Biochemist: The target is bacterial large ribosomal subunit protein bL17: MRHRKAGKKLSRNASHRRALLRNLVTELLRHGRIKTTLAKAKAMQSVAEKMITLGKRGDLHARRQALSFIQSKDMVHELFDTIAARYADRHGGYTRVLKLGQRQGDAAHIAIIELVEEK

The starting nanobody, numbered sequentially along the chain, is: QVQLVESGGGLVQPGRSLRLSCAASGYSISKVDMAWYRQAPGKQRELVASIEYFDGTKYADSVKGRFTISRDNGKNTVYLQMNSLKPEDTAVYYCNVGILDYWGQGTQVTVSS

Modelled complex:
């Protein structure tokens, strides 16, 4: 049985969406805080939290699963060895979206998404 | 450390063209959104153009058809080609790494007879 997304046109929405979300989640983990459109921040939030949940599991299967999405060994190491440890006693809610309103010039709805700080 | 250096501003007559450059160092711009903003005296900073990693280019209505944003990933540089310049385009132009909110120092563009 073949997948519907194989060999499709130059711009499949699902393919672009996955690549976009990969980039945004990776940069969020790398920098702790990014600024983007509200729609993108909302779309990436559950994916980012799933990655942190994988890091909290810590086993080899979780690490391979995270690597298949993030595709950066250095960022997966940081996620599993440093970032996830911050949330050992927390059950969800690892990220927060802060609405910044509409951008001057084109009126796009802008937001910040950030990793929640633990003490 | 990320640095953004804008260049190419100056004084030009209405109807002429300028090309602005923004050279980035300490951060690869190939997989992030980049933007040009401008700020005229007494006004808020406004988006002029953005070039988005997967979503193409976007322009403020006031510059559509006249300005073109582009990037050269090999030089880690973003450009703003400004054609048919008007006195209303007079401003300091800033380069920005959107997702990290990093800004350059700006370059002055003055369109005047």
């Amino acid at each position: 049985m073949r997948h519907r997304k194989a060999g499709k046109k130059l711009s499949r929405n699902a393919s672009h969406r996955r690549a976009l979300l990969r980039n945004l989640v990776t940069e969020l983990l790398r920098h702790g805080r990014i600024k983007t459109t509200l729609a993108k921040a909302k779309a990436m939030q559950s994916v980012a939290e799933k990655m942190i949940t994988l890091g909290k599991r810590g086993d080899l299967h979780a690490r391979r699963q995270a690597l298949s999405f993030i595709q950066s060994k250095d960022m997966v190491h940081e996620l599993f060895d440093t970032i996830a440890a911050r949330y050992a006693d927390r059950h969800g809610g690892y990220t927060r979206v802060l609405k910044l309103g509409q951008r001057q010039g084109d009126a796009a709805h802008i937001a910040i998404i950030e990793l929640v700080e633990e003490k | 450390q990320v640095q953004l250096v804008e260049s190419g501003g100056g004084l030009v007559q209405p109807g002429r063209s300028l090309r602005l450059s923004c050279a980035a160092s300490g951060y690869s711009i190939s997989k992030v959104d980049m933007a040009w903003y401008r700020q005229a005296p007494g006004k808020q900073r406004e988006l002029v153009a953005s070039i988005e990693y997967f979503d193409g280019t976007k322009y403020a209505d006031s510059v559509k058809g006249r300005f073109t944003i582009s990037r050269d990933n090999g030089k880690n540089t973003v450009y703003l080609q400004m054609n048919s310049l008007k006195p209303e385009d007079t401003a300091v132009y800033y380069c920005n790494v959107g997702i990290l909110d990093y800004w350059g120092q700006g370059t002055q563009v003055t369109v005047s007879s």

Structural biologist: Every structure and every effect on binding discussed here comes from computation rather than measurement.

Biochemist: In the binder's CDR2, Tyr53 rests against the target's Asn23. What does Tyr53→Phe do?

Structural biologist: It brings a large predicted loss. The variant has no reliable binding pose, so the contacts cannot tell us why removing a hydroxyl costs so much.

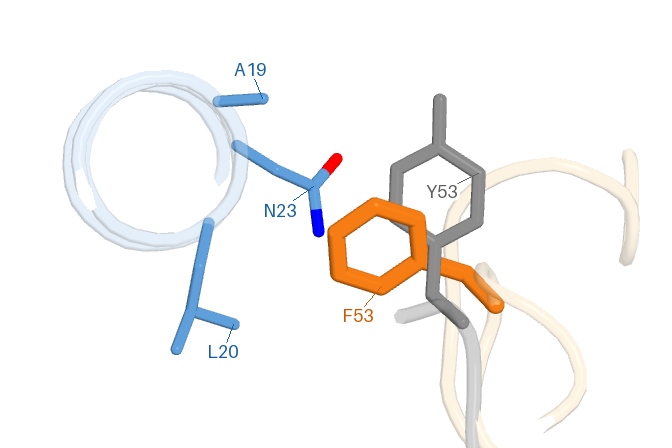
Tyr53→Phe overlaid on the earlier pose, with the old side chain gray, the new one orange, and target Ala19, Leu20 and Asn23 blue. Throughout, dashed lines are the polar contacts of just the one model drawn; the description keeps to bonds found in a majority of the models.

Biochemist: Lys31 in CDR1 has a backbone hydrogen bond with target Asn23. What about Lys31→Asp?

Structural biologist: That scores far below the starting design, and its placement is uncertain. A backbone bond could in principle survive the swap, so the reversed charge or a changed loop shape may be responsible.

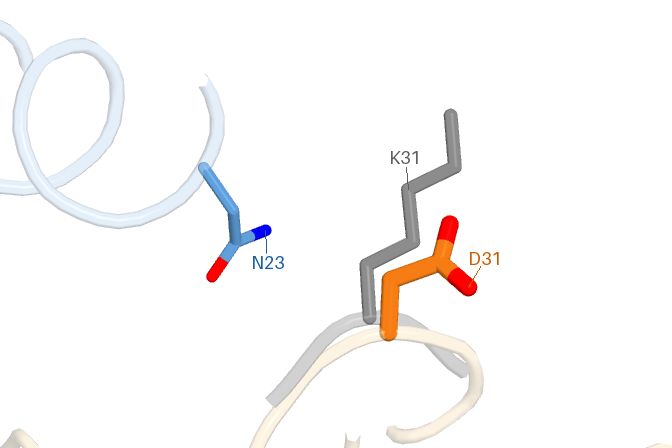
Lys31→Asp beside target Asn23.

Biochemist: Gly98 in CDR3 only grazes target Lys35. How does Gly98→Val fare?

Structural biologist: It is computed to be favorable, and this variant becomes the working design. Valine also just brushes Lys35, so new contact doesn't explain the gain. A branched residue in place of flexible glycine may steady the neighboring backbone, which pairs with the target.

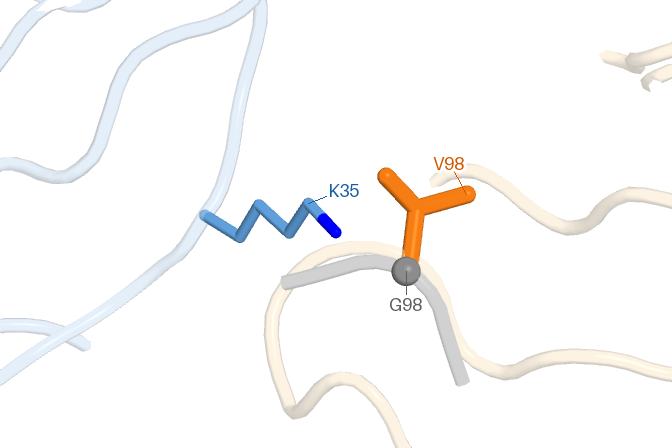
Gly98→Val near target Lys35.

Biochemist: Nearby, the binder's Leu100 leans on target His31. And with Leu100→Ile?

Structural biologist: The prediction is essentially unchanged, so leucine stays. Isoleucine meets the same histidine, and framework Gln44 picks up contact with target Gln104. Either hydrophobic shape seems to serve.

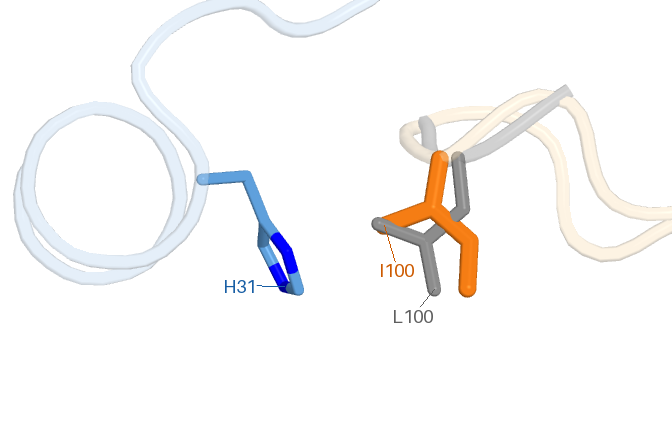
Leu100→Ile against target His31.

Biochemist: In the working design, Tyr53 lies against target Leu20. What happens with Tyr53→His?

Structural biologist: It is expected to reduce affinity sharply. No dependable pose emerges, which leaves the cause open, but an aromatic ring alone is apparently no guarantee here.

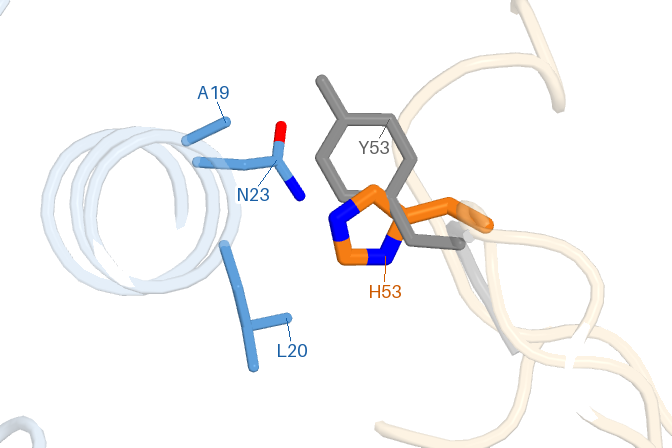
Tyr53→His overlaid on the earlier pose, near target Ala19, Leu20 and Asn23.

Biochemist: Asp101 in CDR3 sits against target Lys35 and forms a salt bridge with it. What comes of Asp101→Gly?

Structural biologist: A predicted loss. Glycine keeps no consistent contact with the target, and giving up the charge pair is the likely cost.

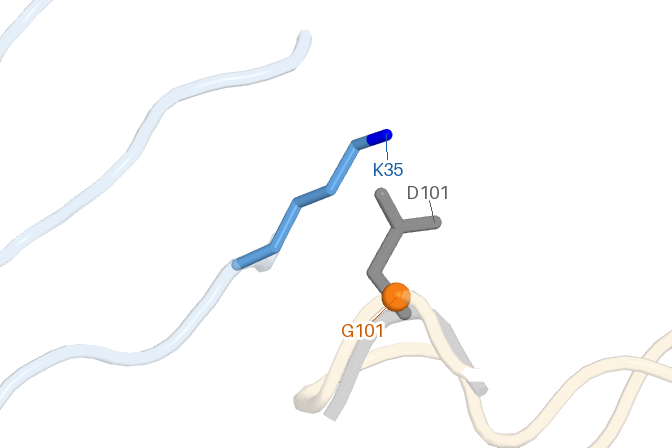
Asp101→Gly beside target Lys35.

Biochemist: Tyr27 in CDR1 hydrogen-bonds to target Glu27. How does Tyr27→Trp compare?

Structural biologist: It scores below the working design. Tryptophan settles against target His31 and drops the bond to Glu27, while binder Gln44 gains packing and a hydrogen bond with target Gln104. Tyrosine's hydroxyl probably reaches the carboxylate better than the indole can, and the new contacts don't seem to compensate.

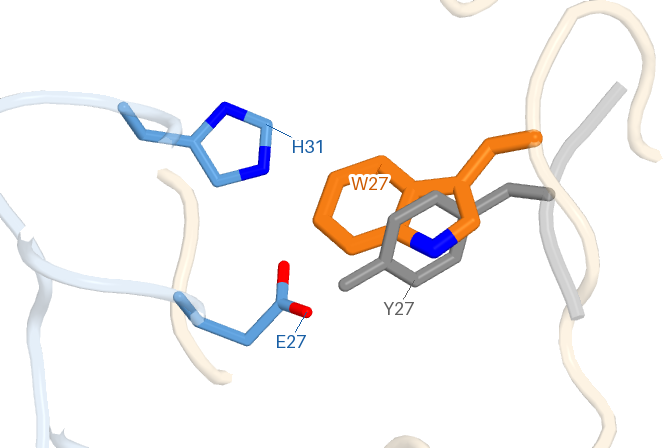
Tyr27→Trp with target Glu27 and His31.

Biochemist: Suppose Tyr53→Ala removes the binder's ring that touches target Leu20?

Structural biologist: That is computed to be about neutral, and tyrosine is retained. Alanine has no lasting target contact, though binder Gln44 again touches and hydrogen-bonds to target Gln104. Neither the ring nor its hydroxyl appears essential, which makes the phenylalanine and histidine results harder to explain.

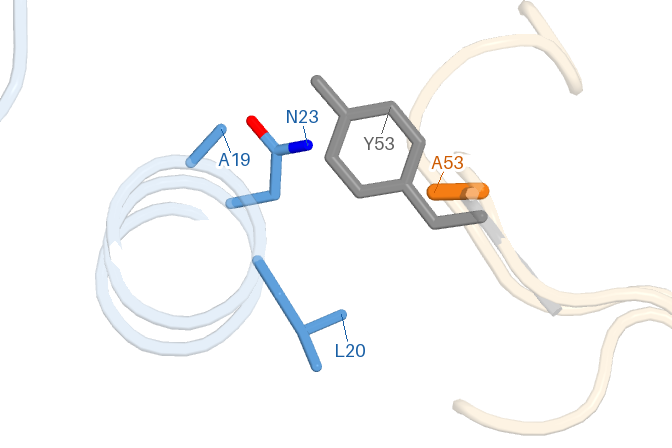
Tyr53→Ala near target Ala19, Leu20 and Asn23.

Biochemist: Next door in CDR2, Phe54 covers His16, Ala19 and Leu20 on a target helix. What is the effect of Phe54→Leu?

Structural biologist: It is expected to enhance affinity, and it joins Val98 in the working design. Leucine holds on to His16 and Ala19 but no longer reaches Leu20. Since the gain comes without broader contact at this residue, I infer that a smaller hydrophobic side chain fits the helix surface more comfortably.

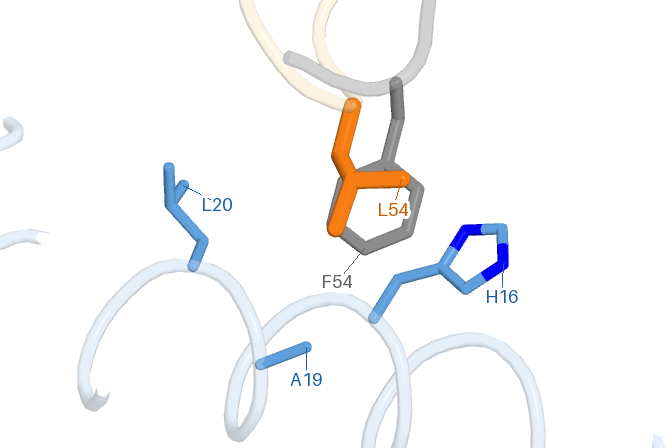
Phe54→Leu against target His16, Ala19 and Leu20.

Biochemist: And Leu54→Ser, replacing that leucine on target His16 and Ala19?

Structural biologist: The substitution is computed to be strongly unfavorable. Serine makes no persistent contact, and binder Tyr53 shifts from target Asn23 to Ala19. The patch seems to need nonpolar bulk, which leucine and phenylalanine supply and serine lacks.

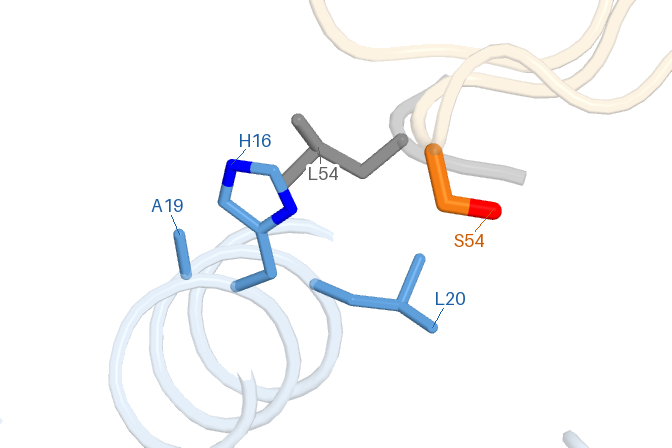
Leu54→Ser near target His16, Ala19 and Leu20.

Biochemist: Ile99 in CDR3 nestles against target Glu27 and Ile34, and its backbone hydrogen-bonds to the backbone of target Lys35. What does Ile99→Asn give?

Structural biologist: A large predicted loss, with the nanobody in a different pose. Asparagine now touches target Leu20, hydrogen-bonds to Asn23 and has a backbone bond with Thr36. Isoleucine's hydrophobic packing probably helps hold CDR3 against the target strand, a job a polar amide does poorly.

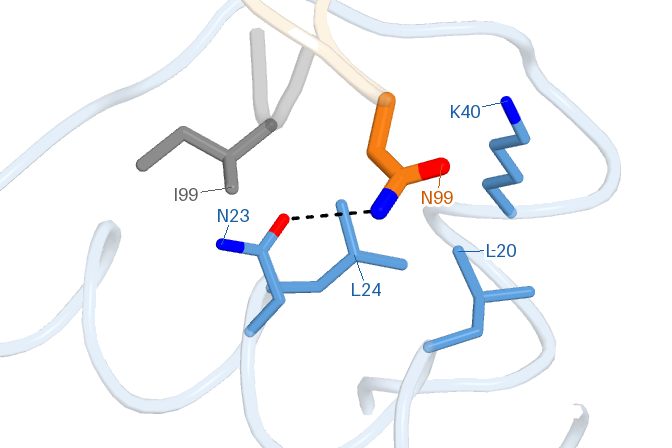
Ile99→Asn with the earlier binder overlaid on the new pose, near target Leu20, Asn23, Leu24 and Lys40.

Biochemist: The binder's Tyr53 now contacts both Leu20 and Asn23 of the target. Where does Tyr53→Met land?

Structural biologist: It scores far below the working design. Methionine keeps those contacts and adds target Ala19, and binder Gln44 bonds to target Gln104. However, binder Leu54 loses Ala19, and binder Asp55 loses a salt bridge with target Lys40. Methionine may gain its contacts at its neighbors' expense.

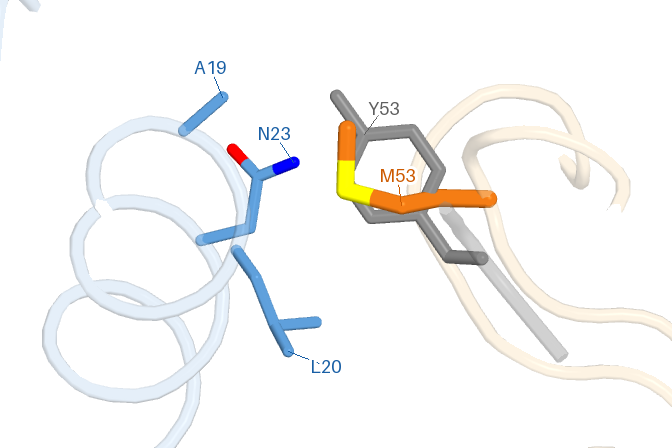
Tyr53→Met against target Ala19, Leu20 and Asn23.

Biochemist: Ser50 in CDR2 makes only glancing contact with target Arg103. Does Ser50→Thr matter?

Structural biologist: The predicted effect is negligible, and serine remains. Threonine has no stable target contact, consistent with a position that contributes little directly.

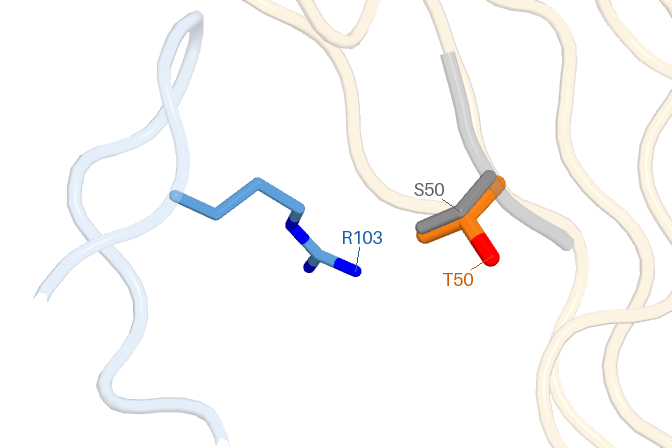
Ser50→Thr near target Arg103.

Biochemist: Back at the binder's Asp101, with its packing and salt bridge on target Lys35, what about Asp101→Met?

Structural biologist: It is expected to reduce affinity. Methionine still lies against the lysine but cannot pair with its charge. Together with glycine, this suggests that the carboxylate is what counts.

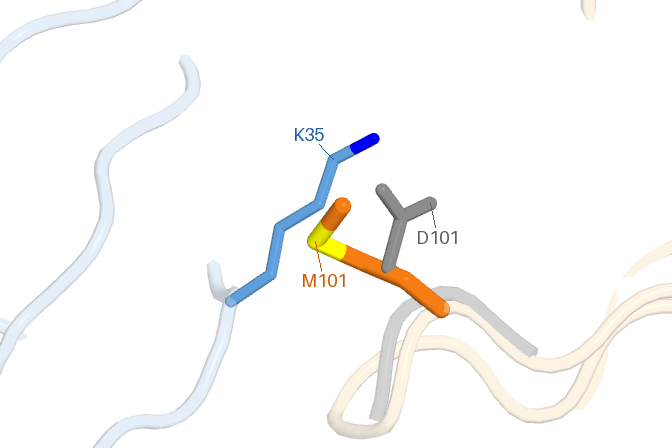
Asp101→Met against target Lys35.

Biochemist: Tyr53→Asn puts an amide where the binder's ring meets target Leu20 and Asn23. How does that go?

Structural biologist: It is computed to be unfavorable. Asparagine hydrogen-bonds to Asn23, but binder Lys31 trades its backbone bond with that residue for simple packing, and binder Leu54 loses target His16. The new bond may merely displace an existing one while unsettling the loop.

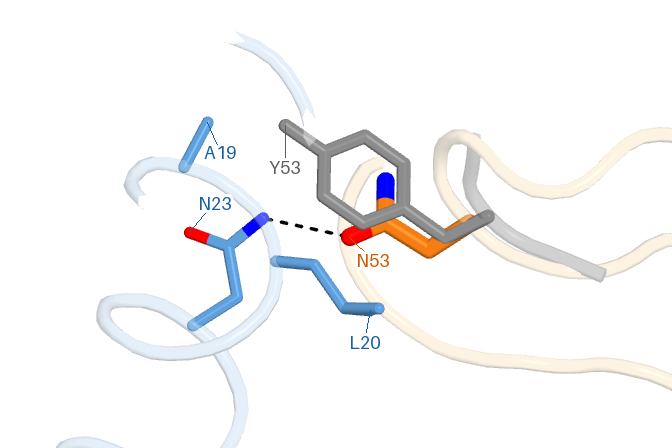
Tyr53→Asn near target Ala19, Leu20 and Asn23.

Biochemist: Glu52 in CDR2 forms a salt bridge with target Lys40. What follows from Glu52→Leu?

Structural biologist: A steep predicted loss, and the complex cannot be modelled with confidence. Leucine presumably leaves the lysine short of an important partner and puts a nonpolar group beside its charge.

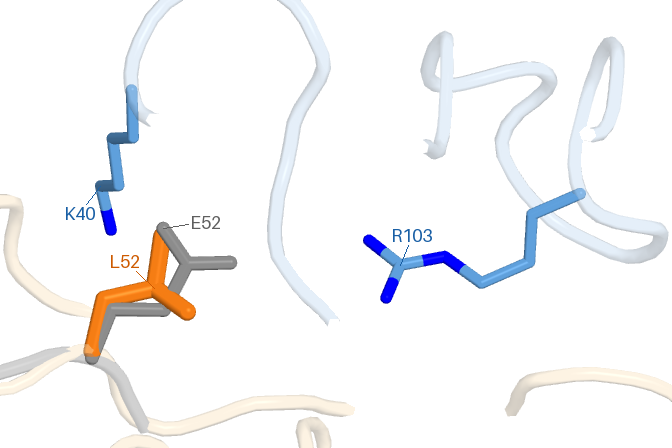
Glu52→Leu overlaid on the earlier pose, near target Lys40 and Arg103.

Biochemist: The binder's Asp55 also touches target Lys40 and salt-bridges to it. What about Asp55→Ser?

Structural biologist: It scores level with the working design, which keeps aspartate. Serine only skims target Leu20, binder Leu54 loses target Ala19, and binder Gln44 bonds to target Gln104. This salt bridge looks dispensable, perhaps because the binder has other acidic partners for Lys40.

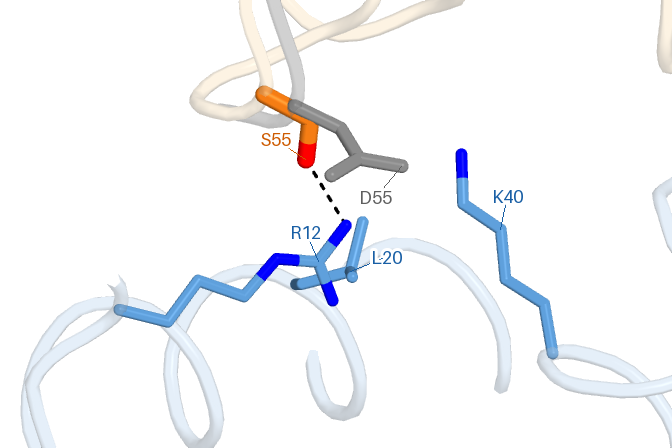
Asp55→Ser near target Arg12, Leu20 and Lys40.

Biochemist: And Tyr53→Arg, at the binder position lying on target Leu20 and Asn23?

Structural biologist: That is computed to be highly unfavorable, with no trustworthy pose. A long, positive side chain may be ill suited to this partly nonpolar patch, though there are no contacts to confirm it.

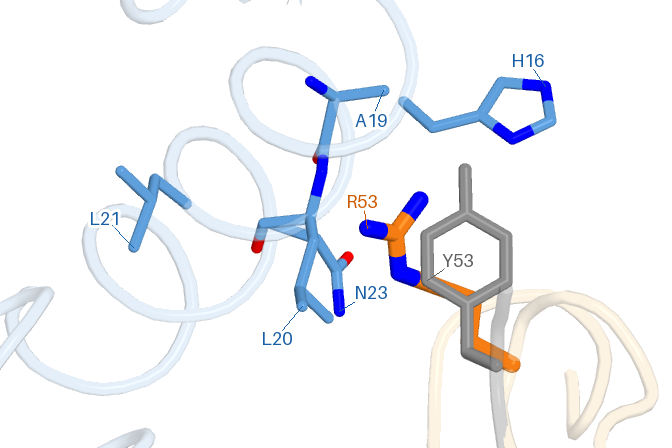
Tyr53→Arg overlaid on the earlier pose, near target His16, Ala19, Leu20, Leu21 and Asn23.

Biochemist: What does Ile99→Asp do to the binder residue that packs with target Glu27 and Ile34 and pairs with the Lys35 backbone?

Structural biologist: It is expected to reduce affinity greatly, and the nanobody finds no well-defined position. Like asparagine, aspartate probably forfeits the hydrophobic fit, and its charge could also repel Glu27.

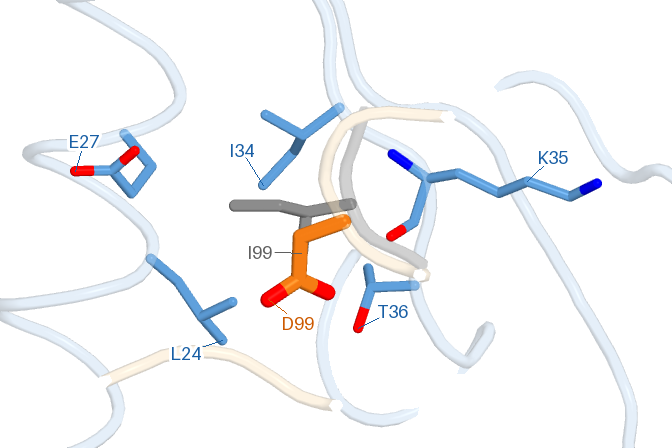
Ile99→Asp overlaid on the earlier pose, near target Leu24, Glu27, Ile34, Lys35 and Thr36.

Biochemist: Which design comes out best overall?

Structural biologist: The one carrying Gly98→Val + Phe54→Leu. It scores far above the starting nanobody, and its interface is predicted with confidence. Its sequence is: QVQLVESGGGLVQPGRSLRLSCAASGYSISKVDMAWYRQAPGKQRELVASIEYLDGTKYADSVKGRFTISRDNGKNTVYLQMNSLKPEDTAVYYCNVVILDYWGQGTQVTVSS

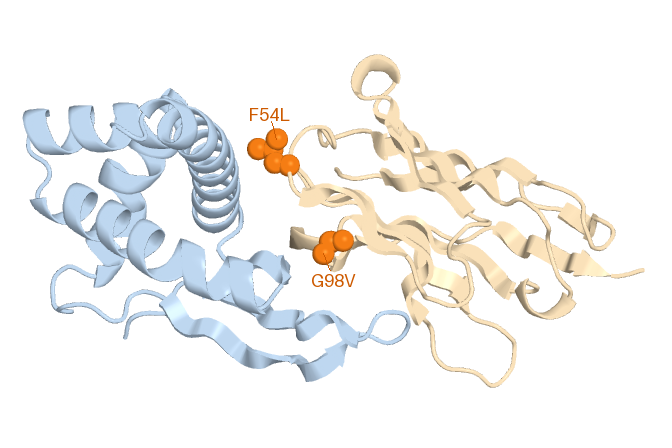
The final complex, with the target pale blue, the binder pale orange and the substituted side chains as orange spheres.

Biochemist: So what does this target want from a binder?

Structural biologist: The predictions favor hydrophobic anchors flanked by well-placed acids. Binder Ile99 packs with target Glu27 and Ile34 while pairing its backbone with Lys35, and a medium-sized hydrophobic residue at binder position 54, leucine rather than phenylalanine, covers target His16 and Ala19. Binder Glu52 pairs with target Lys40 and binder Asp101 with target Lys35, while binder Tyr27 offers its hydroxyl to target Glu27. Valine is preferred to glycine at binder position 98, possibly for loop support.

Binder Asp33 also pairs with target Lys40, and framework Tyr37, Glu46, Leu47 and Ala60 meet the target stretch from Arg103 to Asp106, but none of these is varied, so their importance is unknown. There is some latitude in the binder: threonine at 50, serine at 55 and isoleucine at 100 all change little.

Biochemist: And what should a designer avoid?

Structural biologist: The predictions argue against polar replacements at binder positions 54 and 99, losing the acids at 52 and 101, aspartate at 31 and tryptophan at 27. Position 53 calls for caution, since only alanine matches tyrosine among the replacements tried. As methionine and asparagine there suggest, a new contact is worth judging by what happens to the contacts around it.